Side-chain replacements in a minibinder against a Fluviicola protein

A phenylalanine lies on the strands of this target's binding site, with isoleucine and valine beside it, several arginines around it and a proline-containing loop nearby. The target is a heavy-metal-associated domain-containing protein from Fluviicola, or possibly one domain of it, and the binder is an 82-residue minibinder.

Target sequence: MKNLLLGLVFAMGTFWVNAQNTASQTNTPTFFAQCMVNVSNQNDLTTLENQLRTIPYVQVVRVDVPTHRLFLITRDISSFTATEFASWMGTYSSSYSCLQIGLQGVDPINPYPFTNCPEN

Starting binder sequence: MKELLERIFAKVEEYVDEDVLDLIAEKLENETMVTYEFEDGSKLQVQITNEDEIMAFLDTPDELIFFQAKPGYDVVVEISEV

Here is the predicted structure of the unmutated complex.
Amino acid sequence: MKNLLLGLVFAMGTFWVNAQNTASQTNTPTFFAQCMVNVSNQNDLTTLENQLRTIPYVQVVRVDVPTHRLFLITRDISSFTATEFASWMGTYSSSYSCLQIGLQGVDPINPYPFTNCPEN
Amino acid sequence: MKELLERIFAKVEEYVDEDVLDLIAEKLENETMVTYEFEDGSKLQVQITNEDEIMAFLDTPDELIFFQAKPGYDVVVEISEV
Repeated sequence: MKNLLLGLVFAMGTFWVNAQNTASQTNTPTFFAQCMVNVSNQNDLTTLENQLRTIPYVQVVRVDVPTHRLFLITRDISSFTATEFASWMGTYSSSYSCLQIGLQGVDPINPYPFTNCPEN
Repeated sequence: MKELLERIFAKVEEYVDEDVLDLIAEKLENETMVTYEFEDGSKLQVQITNEDEIMAFLDTPDELIFFQAKPGYDVVVEISEV
């Protein structure tokens, strides 16, 4: 039958998580990264996505063909830097800009199109 | 935006009660990111990243389920072991 009391806690949970660092409680944080991929050939976008999918620390990756936006989520890594991201990009390590790395569930994901891209 | 939210929620409701999604939809009228915590410690985060994109993250003890909705594309659903 129906359980009417299951929702008792739901209203209070939604308000504090965004502001109080309520990201995953695992031993390993989850990072996200996003950027623009500066390639002219759409096949390079697909190649890059497949390349990134082979990396064991990449949990989710999408390289969006219409926008050239890359978005990924990590796993099983305790720190994540722009240097490490560049190494994963391989031959494309000079072909991206507007890199954002943040903690998933904690840092807001910058809206596309990106407006604060002074050097990357 | 309402159409896009309905499309992503059609996939999320396979895992989450519709009552929770209705509450989240109401909160998203005034916020761009809403997180709901379940009794088992699982969390659902829904974020409007721009005017034409919604992402959702269902983080459970065993897996992360990622959802992404964009106009003109099928909703992405990716299940990954934590």

All structures and binding outcomes here are computational estimates, and none has been measured. Each round makes one replacement in the working design, the best binder so far, and is judged against it. Residues belong to the binder unless marked as the target's.

Round 1. Gln45, on strand 2, hydrogen bonds to target Gln104. Would Q45V be expected to hurt how this binder sticks to the target?

Prediction: No, it should actually help. Val45 gives up the hydrogen bond and rests against target Gly105 as the binder shifts. Glycine leaves its backbone accessible, which may suit a compact nonpolar neighbour. Q45V is kept.

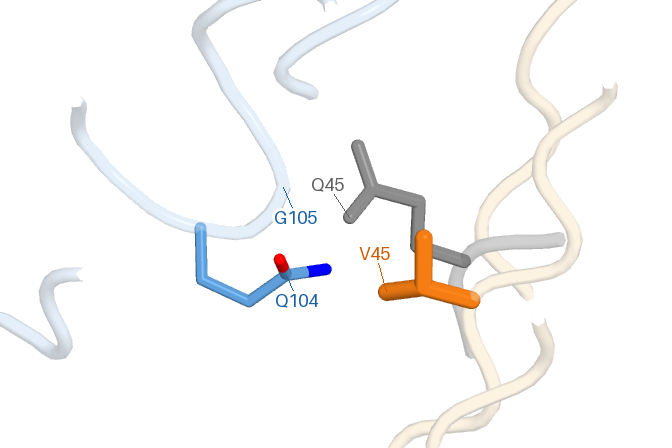
Q45V, with the old side chain in gray, the new one in orange, and target Gln104 and Gly105 in blue. Only one of the repeated predictions is pictured each time, with dashes for its possible hydrogen bonds; a bond that most other predictions lack is treated as absent in the text.

Round 2. Val82, the last residue of the chain, only grazes target Gln59. Would one anticipate V82N to bind less well than the working design?

Prediction: No, one would anticipate better binding. Asn82 hydrogen bonds to target Gln59, a pairing that valine's side chain cannot offer and the likely source of the gain. V82N is carried forward.

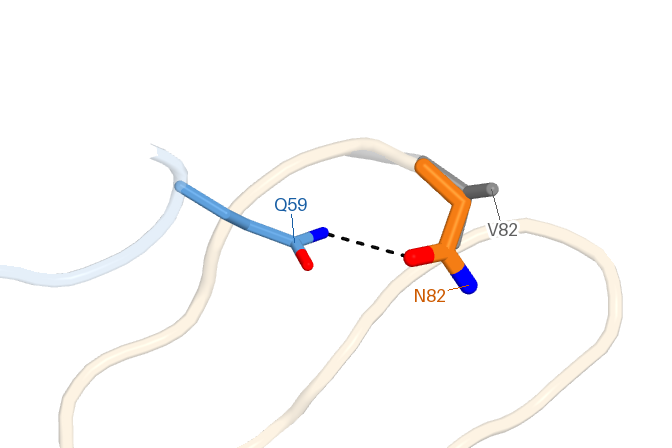
V82N beside target Gln59, with the old binder laid onto the new pose.

Round 3. Gln68, on strand 4, lightly brushes target Arg62 and Arg69. Would Q68A be a gain or a loss for predicted binding?

Prediction: A large loss. Ala68 has no lasting contact, and the binder moves. Gln47 gains a hydrogen bond to target Gln104, but Asn50, Phe66 and Val76 lose contacts with target Tyr112, Phe71 and Arg62, respectively. The glutamine may help seat the wider interface, and it stays.

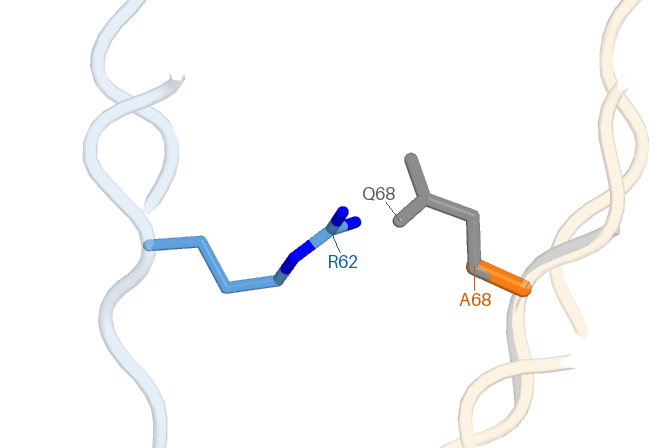
Q68A near target Arg62, with the old binder superimposed on the new pose.

Round 4. Met33, on strand 1, lies against target Gly105. Does M33R represent an improvement in modelled binding?

Prediction: No, a regression. Arg33 hydrogen bonds to the backbone of target Val106, but Val45 comes away from target Gly105 and Thr49 from target Ile109. The new bond probably cannot repay the packing lost along this loop. Met33 stays.

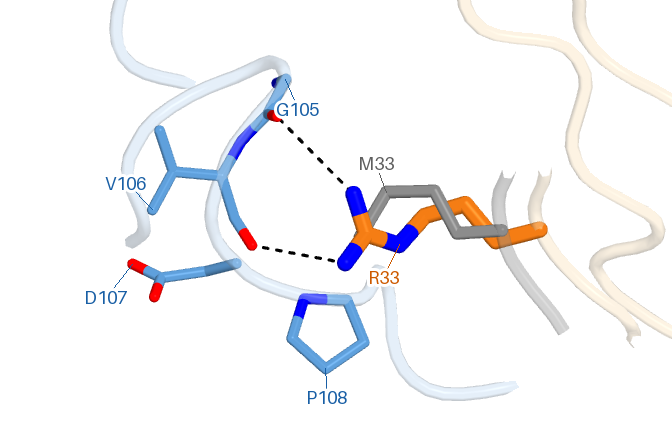
M33R with target Gly105, Val106, Asp107 and Pro108.

Round 5. Glu78, on strand 5, forms salt bridges with target Arg53 and Arg62. What is the computed binding outcome of E78F?

Prediction: A reduction. Phe78 settles against target Arg53 and Val60, but a neutral ring cannot form salt bridges. This positively charged patch appears to prefer an acidic partner, and Glu78 is retained.

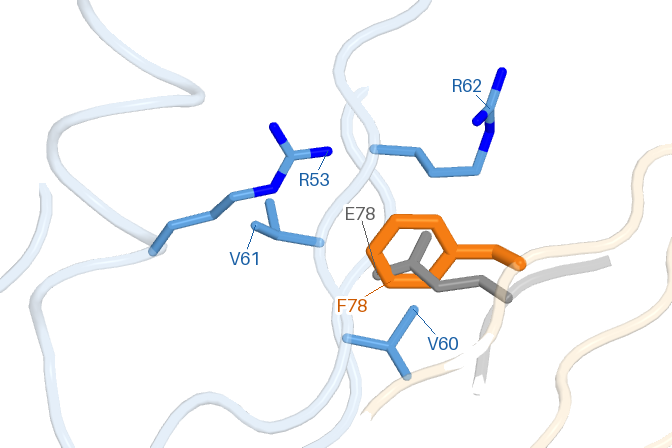
E78F with target Arg53, Val60, Val61 and Arg62.

Round 6. Asn50, on strand 2, contacts target Pro111 and Tyr112 and hydrogen bonds to the latter's backbone. Would N50E hurt the binder's modelled hold on the target?

Prediction: Yes, it is predicted to hurt badly. Glu50 keeps only a faint contact with target Pro111. Elsewhere Phe66 loses target Phe71, although Leu64 gains target Ile73. A longer, charged side chain may fit poorly beside this uncharged stretch of loop. N50E is dropped.

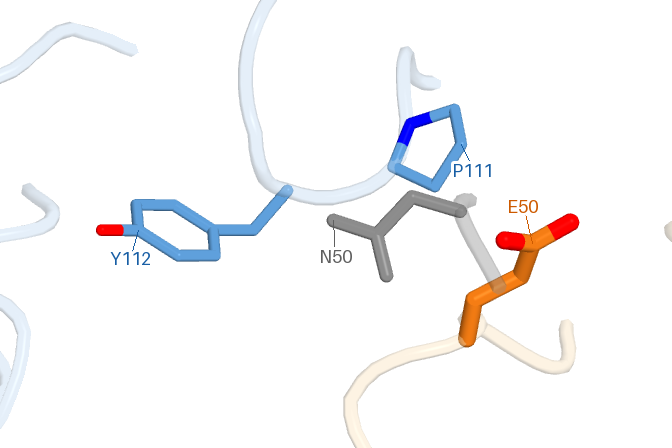
N50E beside target Pro111 and Tyr112.

Round 7. Glu81, on strand 5, hydrogen bonds through its backbone to target Gln59 and Arg75. Would one expect E81Q to bind less well than the working design?

Prediction: No, comparable binding is expected. Gln81 keeps the backbone bond to target Arg75, though not the other. Because this position works through its main chain, its charge probably matters little. The working design is unchanged.

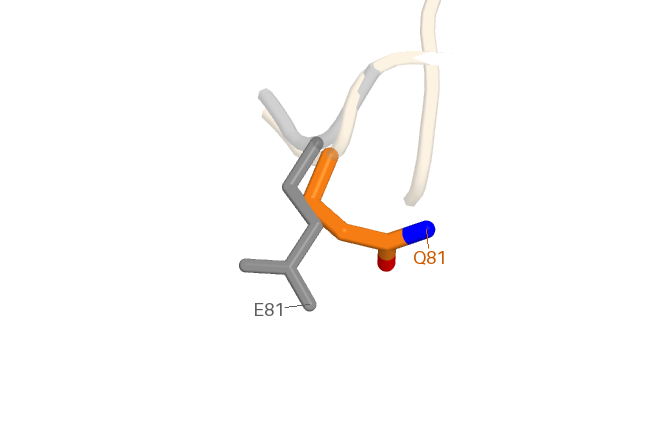
E81Q, with the old binder laid onto the new pose and no target residue close enough to draw.

Round 8. Phe57, on strand 3, nestles among target Phe71, Ile73, Gln104 and Ile109. Would F57P be a gain or a loss for computed binding?

Prediction: A severe loss. The binder can no longer be placed reliably on the target. Proline removes a broad aromatic surface and lacks the backbone NH used in strand pairing, so both the interface and the sheet may suffer. Phe57 stays.

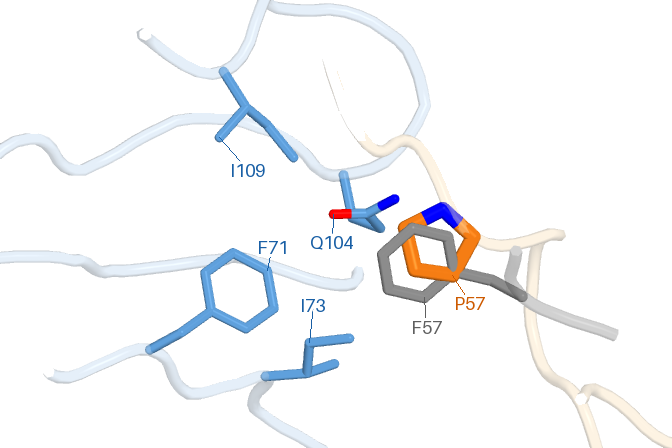
F57P with target Phe71, Ile73, Gln104 and Ile109.

Round 9. Met33 still rests on target Gly105. Does M33H represent an improvement in predicted binding?

Prediction: No, a step backward. His33 only skims the target loop from Gly105 to Pro108. A shorter, more polar ring probably follows this surface less closely than flexible methionine does. M33H is set aside.

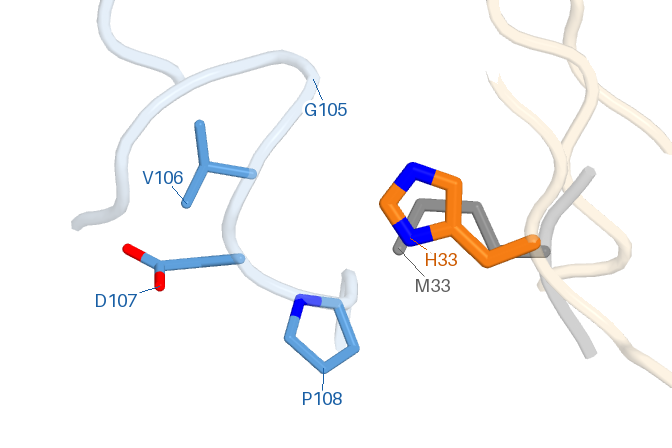
M33H along the target loop from Gly105 to Pro108.

Round 10. Met55, on strand 3, presses against target Phe71. What is the predicted binding outcome of M55K?

Prediction: A steep reduction. No dependable bound arrangement emerges, so new contacts cannot be read. Lysine resembles methionine in flexibility, but burying its charge on this nonpolar patch would likely mean a costly loss of surrounding water. Met55 remains.

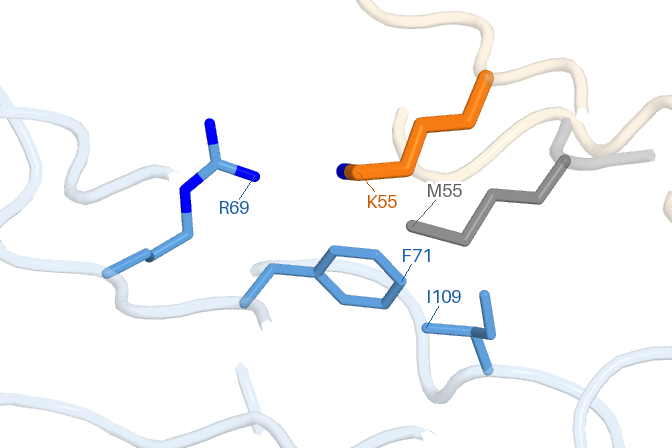
M55K with target Arg69, Phe71 and Ile109.

Round 11. Asp52, in the loop between strands 2 and 3, has no consistent contact with the target. Would D52Y be expected to hurt how the binder sticks?

Prediction: No, likely no real effect. Tyr52 also finds no regular partner, which probably explains why so different a side chain is tolerated. D52Y is not adopted.

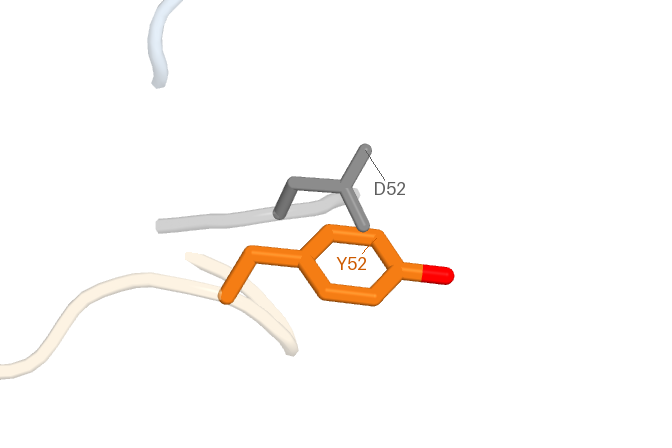
D52Y, with no target residue near enough to be shown.

Round 12. Thr49, on strand 2, sits against target Ile109. Would one anticipate T49I to bind less well than the working design?

Prediction: No, stronger binding is anticipated. Ile49 keeps target Ile109 and also reaches target Pro111. Isoleucine shares threonine's strand-friendly branching, and its larger hydrocarbon surface seems to match these nonpolar partners better. T49I joins the working design.

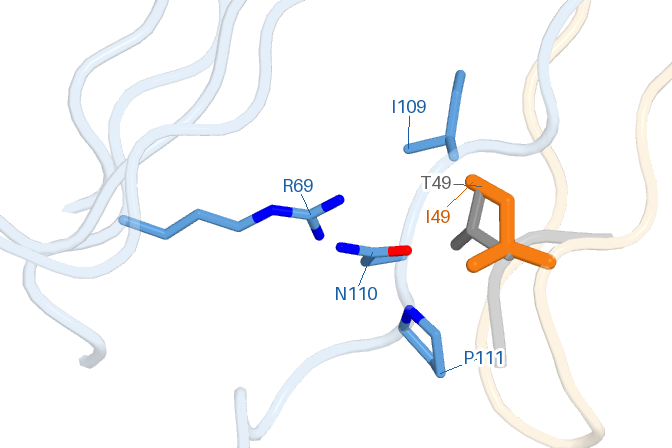
T49I with target Arg69, Ile109, Asn110 and Pro111.

Round 13. Met33 again has target Gly105 as its partner. Would M33W be a gain or a loss for modelled binding?

Prediction: A loss. Trp33 spreads over target Gly105, Val106, Asp107 and Pro108, but Gln47 loses its packing against target Ile109. The bulky ring may gain local contact at the expense of the neighbouring strand's fit. Methionine, slimmer than tryptophan and less polar than arginine or histidine, stays.

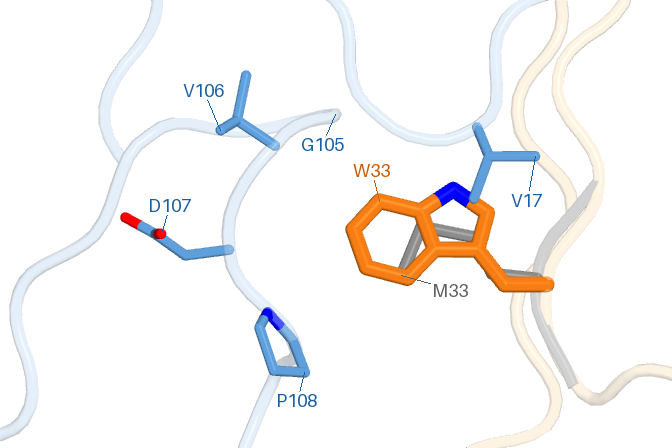
M33W with target Val17 and Gly105 through Pro108, the old binder overlaid on the new pose.

Round 14. Gln68 makes only glancing contact with target Arg62 and Arg69. Does Q68E represent an improvement in computed binding?

Prediction: No, a major regression. Glu68 forms a salt bridge with target Arg62, so the contacts do not explain the result. Both alanine and glutamate shift the pose and fare poorly here, suggesting that glutamine's length and neutral amide matter together. Q68E is discarded.

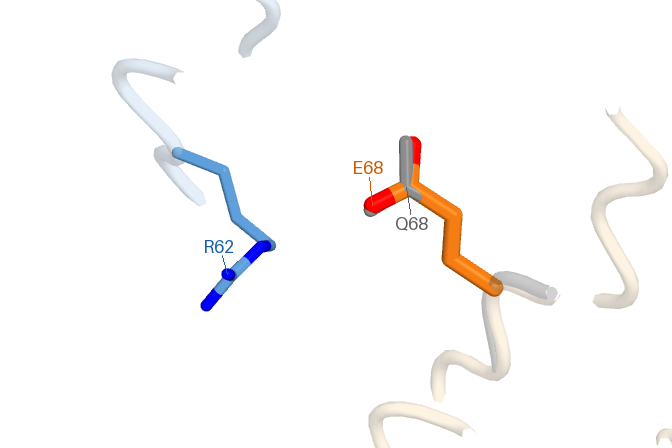
Q68E near target Arg62, with the old binder laid onto the new pose.

Round 15. Asn82, at the chain's end, hydrogen bonds to target Gln59. What is the expected binding outcome of N82Y?

Prediction: A reduction. Tyr82 leans on target Gln59 and Arg75 without that bond, while Ser80 gains hydrogen bonds to target Gln59. With both valine and tyrosine trailing asparagine, a small side chain that bonds directly seems preferable here. Asn82 is retained.

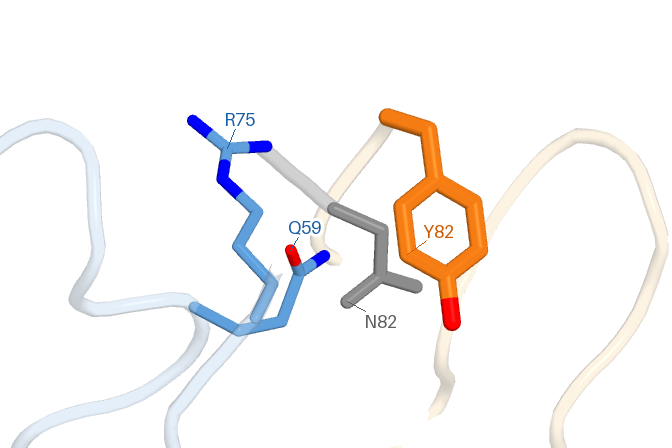
N82Y beside target Gln59 and Arg75.

Round 16. Val76, on strand 5, packs against target Arg62. Would V76Q hurt the binder's predicted grip?

Prediction: Yes, it is expected to hurt. Gln76 trades the packing for a hydrogen bond to the same arginine. Such a bond must compete with water, and valine favors strand geometry more, either of which could account for the loss. Val76 stays.

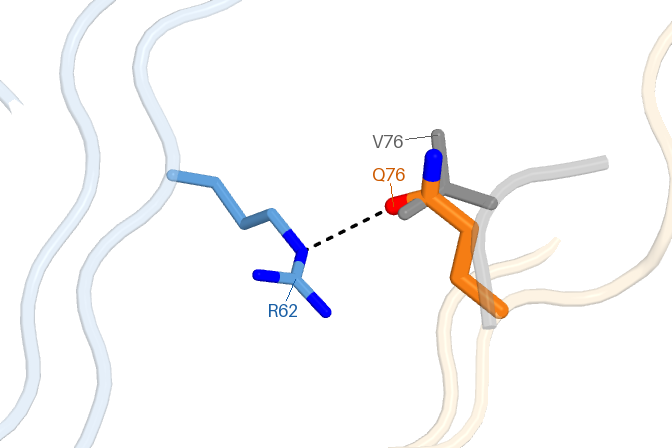
V76Q beside target Arg62.

Round 17. Leu64, on strand 4, rests against target Gln59. Would one anticipate L64K to bind less well than the working design?

Prediction: Yes, much weaker binding is anticipated. Lys64 still contacts target Gln59, but Asn82 loses its hydrogen bond to that residue. A long, positive side chain may disturb this corner of an arginine-rich site. L64K is dropped.

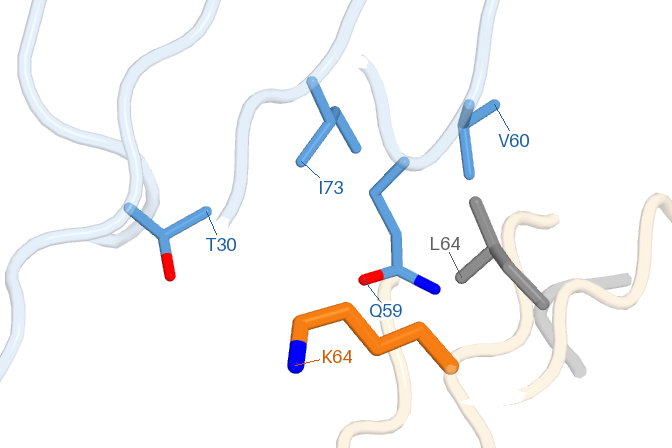
L64K with target Thr30, Gln59, Val60 and Ile73.

Round 18. In the current working design, Asn50 packs only against target Pro111. Would N50S be a gain or a loss for predicted binding?

Prediction: A gain. Ser50 scarcely reaches target Pro111 and the pose holds, so no added contact explains it. Taken with the glutamate result, this suggests that a small, neutral side chain fits most easily here. N50S is kept.

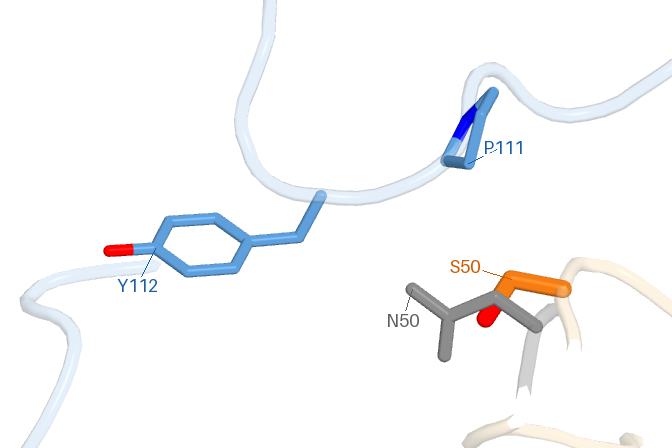
N50S beside target Pro111 and Tyr112.

Round 19. Leu64 still lies against target Gln59. Does L64A represent an improvement in modelled binding?

Prediction: Yes, an improvement. Ala64 keeps that contact while the binder resettles. Met33 reaches target Val106, Gln47 hydrogen bonds to the backbone of target Ile109, and Phe57 meets target Gln59. In exchange, Phe57 leaves target Phe71 and Gln104, and Lys70 loses its salt bridge with target Asp64. Alanine may leave room for a fit that leucine and lysine obstruct. L64A is carried forward.

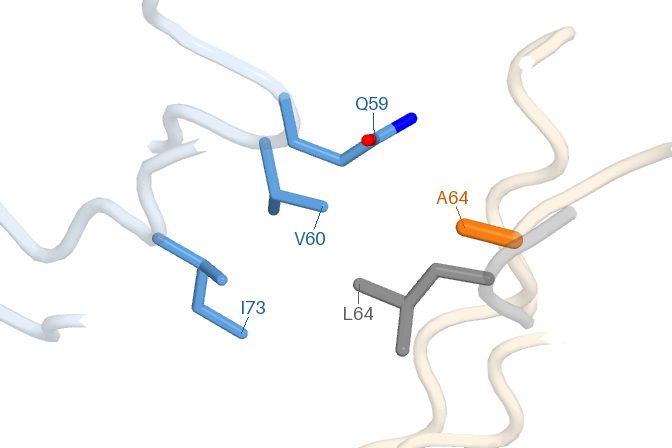
L64A with target Gln59, Val60 and Ile73.

The best design overall combines Q45V, T49I, N50S, L64A and V82N. It is predicted to bind far better than the starting design, and its interface is modelled with confidence.

Final binder sequence: MKELLERIFAKVEEYVDEDVLDLIAEKLENETMVTYEFEDGSKLVVQIISEDEIMAFLDTPDEAIFFQAKPGYDVVVEISEN

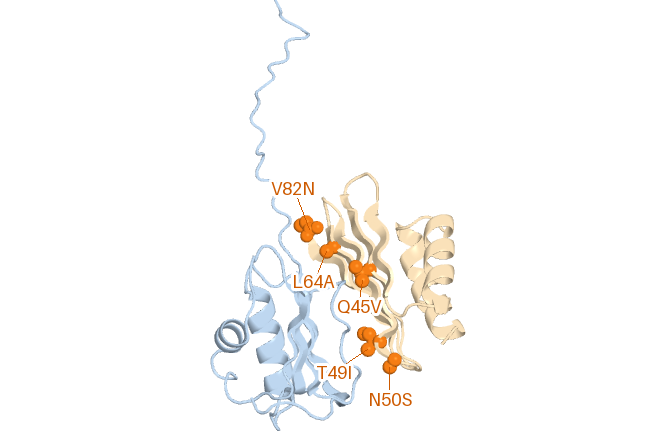
The whole final complex, with the target in pale blue, the binder in pale orange and side chains that differ from the start as orange spheres.

The predictions favor a nonpolar centre, with Met55 on target Phe71 and Phe57 on target Ile73. Phe66 touches both of those target residues, although no round varies it. Along the target loop from Gly105 to Pro111, they favor moderately sized hydrophobic side chains at Met33, Val45 and Ile49, with Gln47 supplying a hydrogen bond to the target backbone.

Around that centre, the favored partners for the target's arginines depend on position: acidic Glu78, nonpolar Val76 and neutral Gln68. Glu53, also unvaried, pairs with target Arg69. At the binder's tail, small polar Ser80 and Asn82 bond to target Gln59, and positions 50 and 64 do best when small and uncharged.

The predictions argue against proline at binder position 57, lysine at 55 or 64, glutamate at 50 or 68, alanine at 68, and large rings at 33, 78 or 82. They also favor judging a new hydrogen bond or salt bridge by how the whole binder sits, since here an added bond often accompanies weaker predicted binding.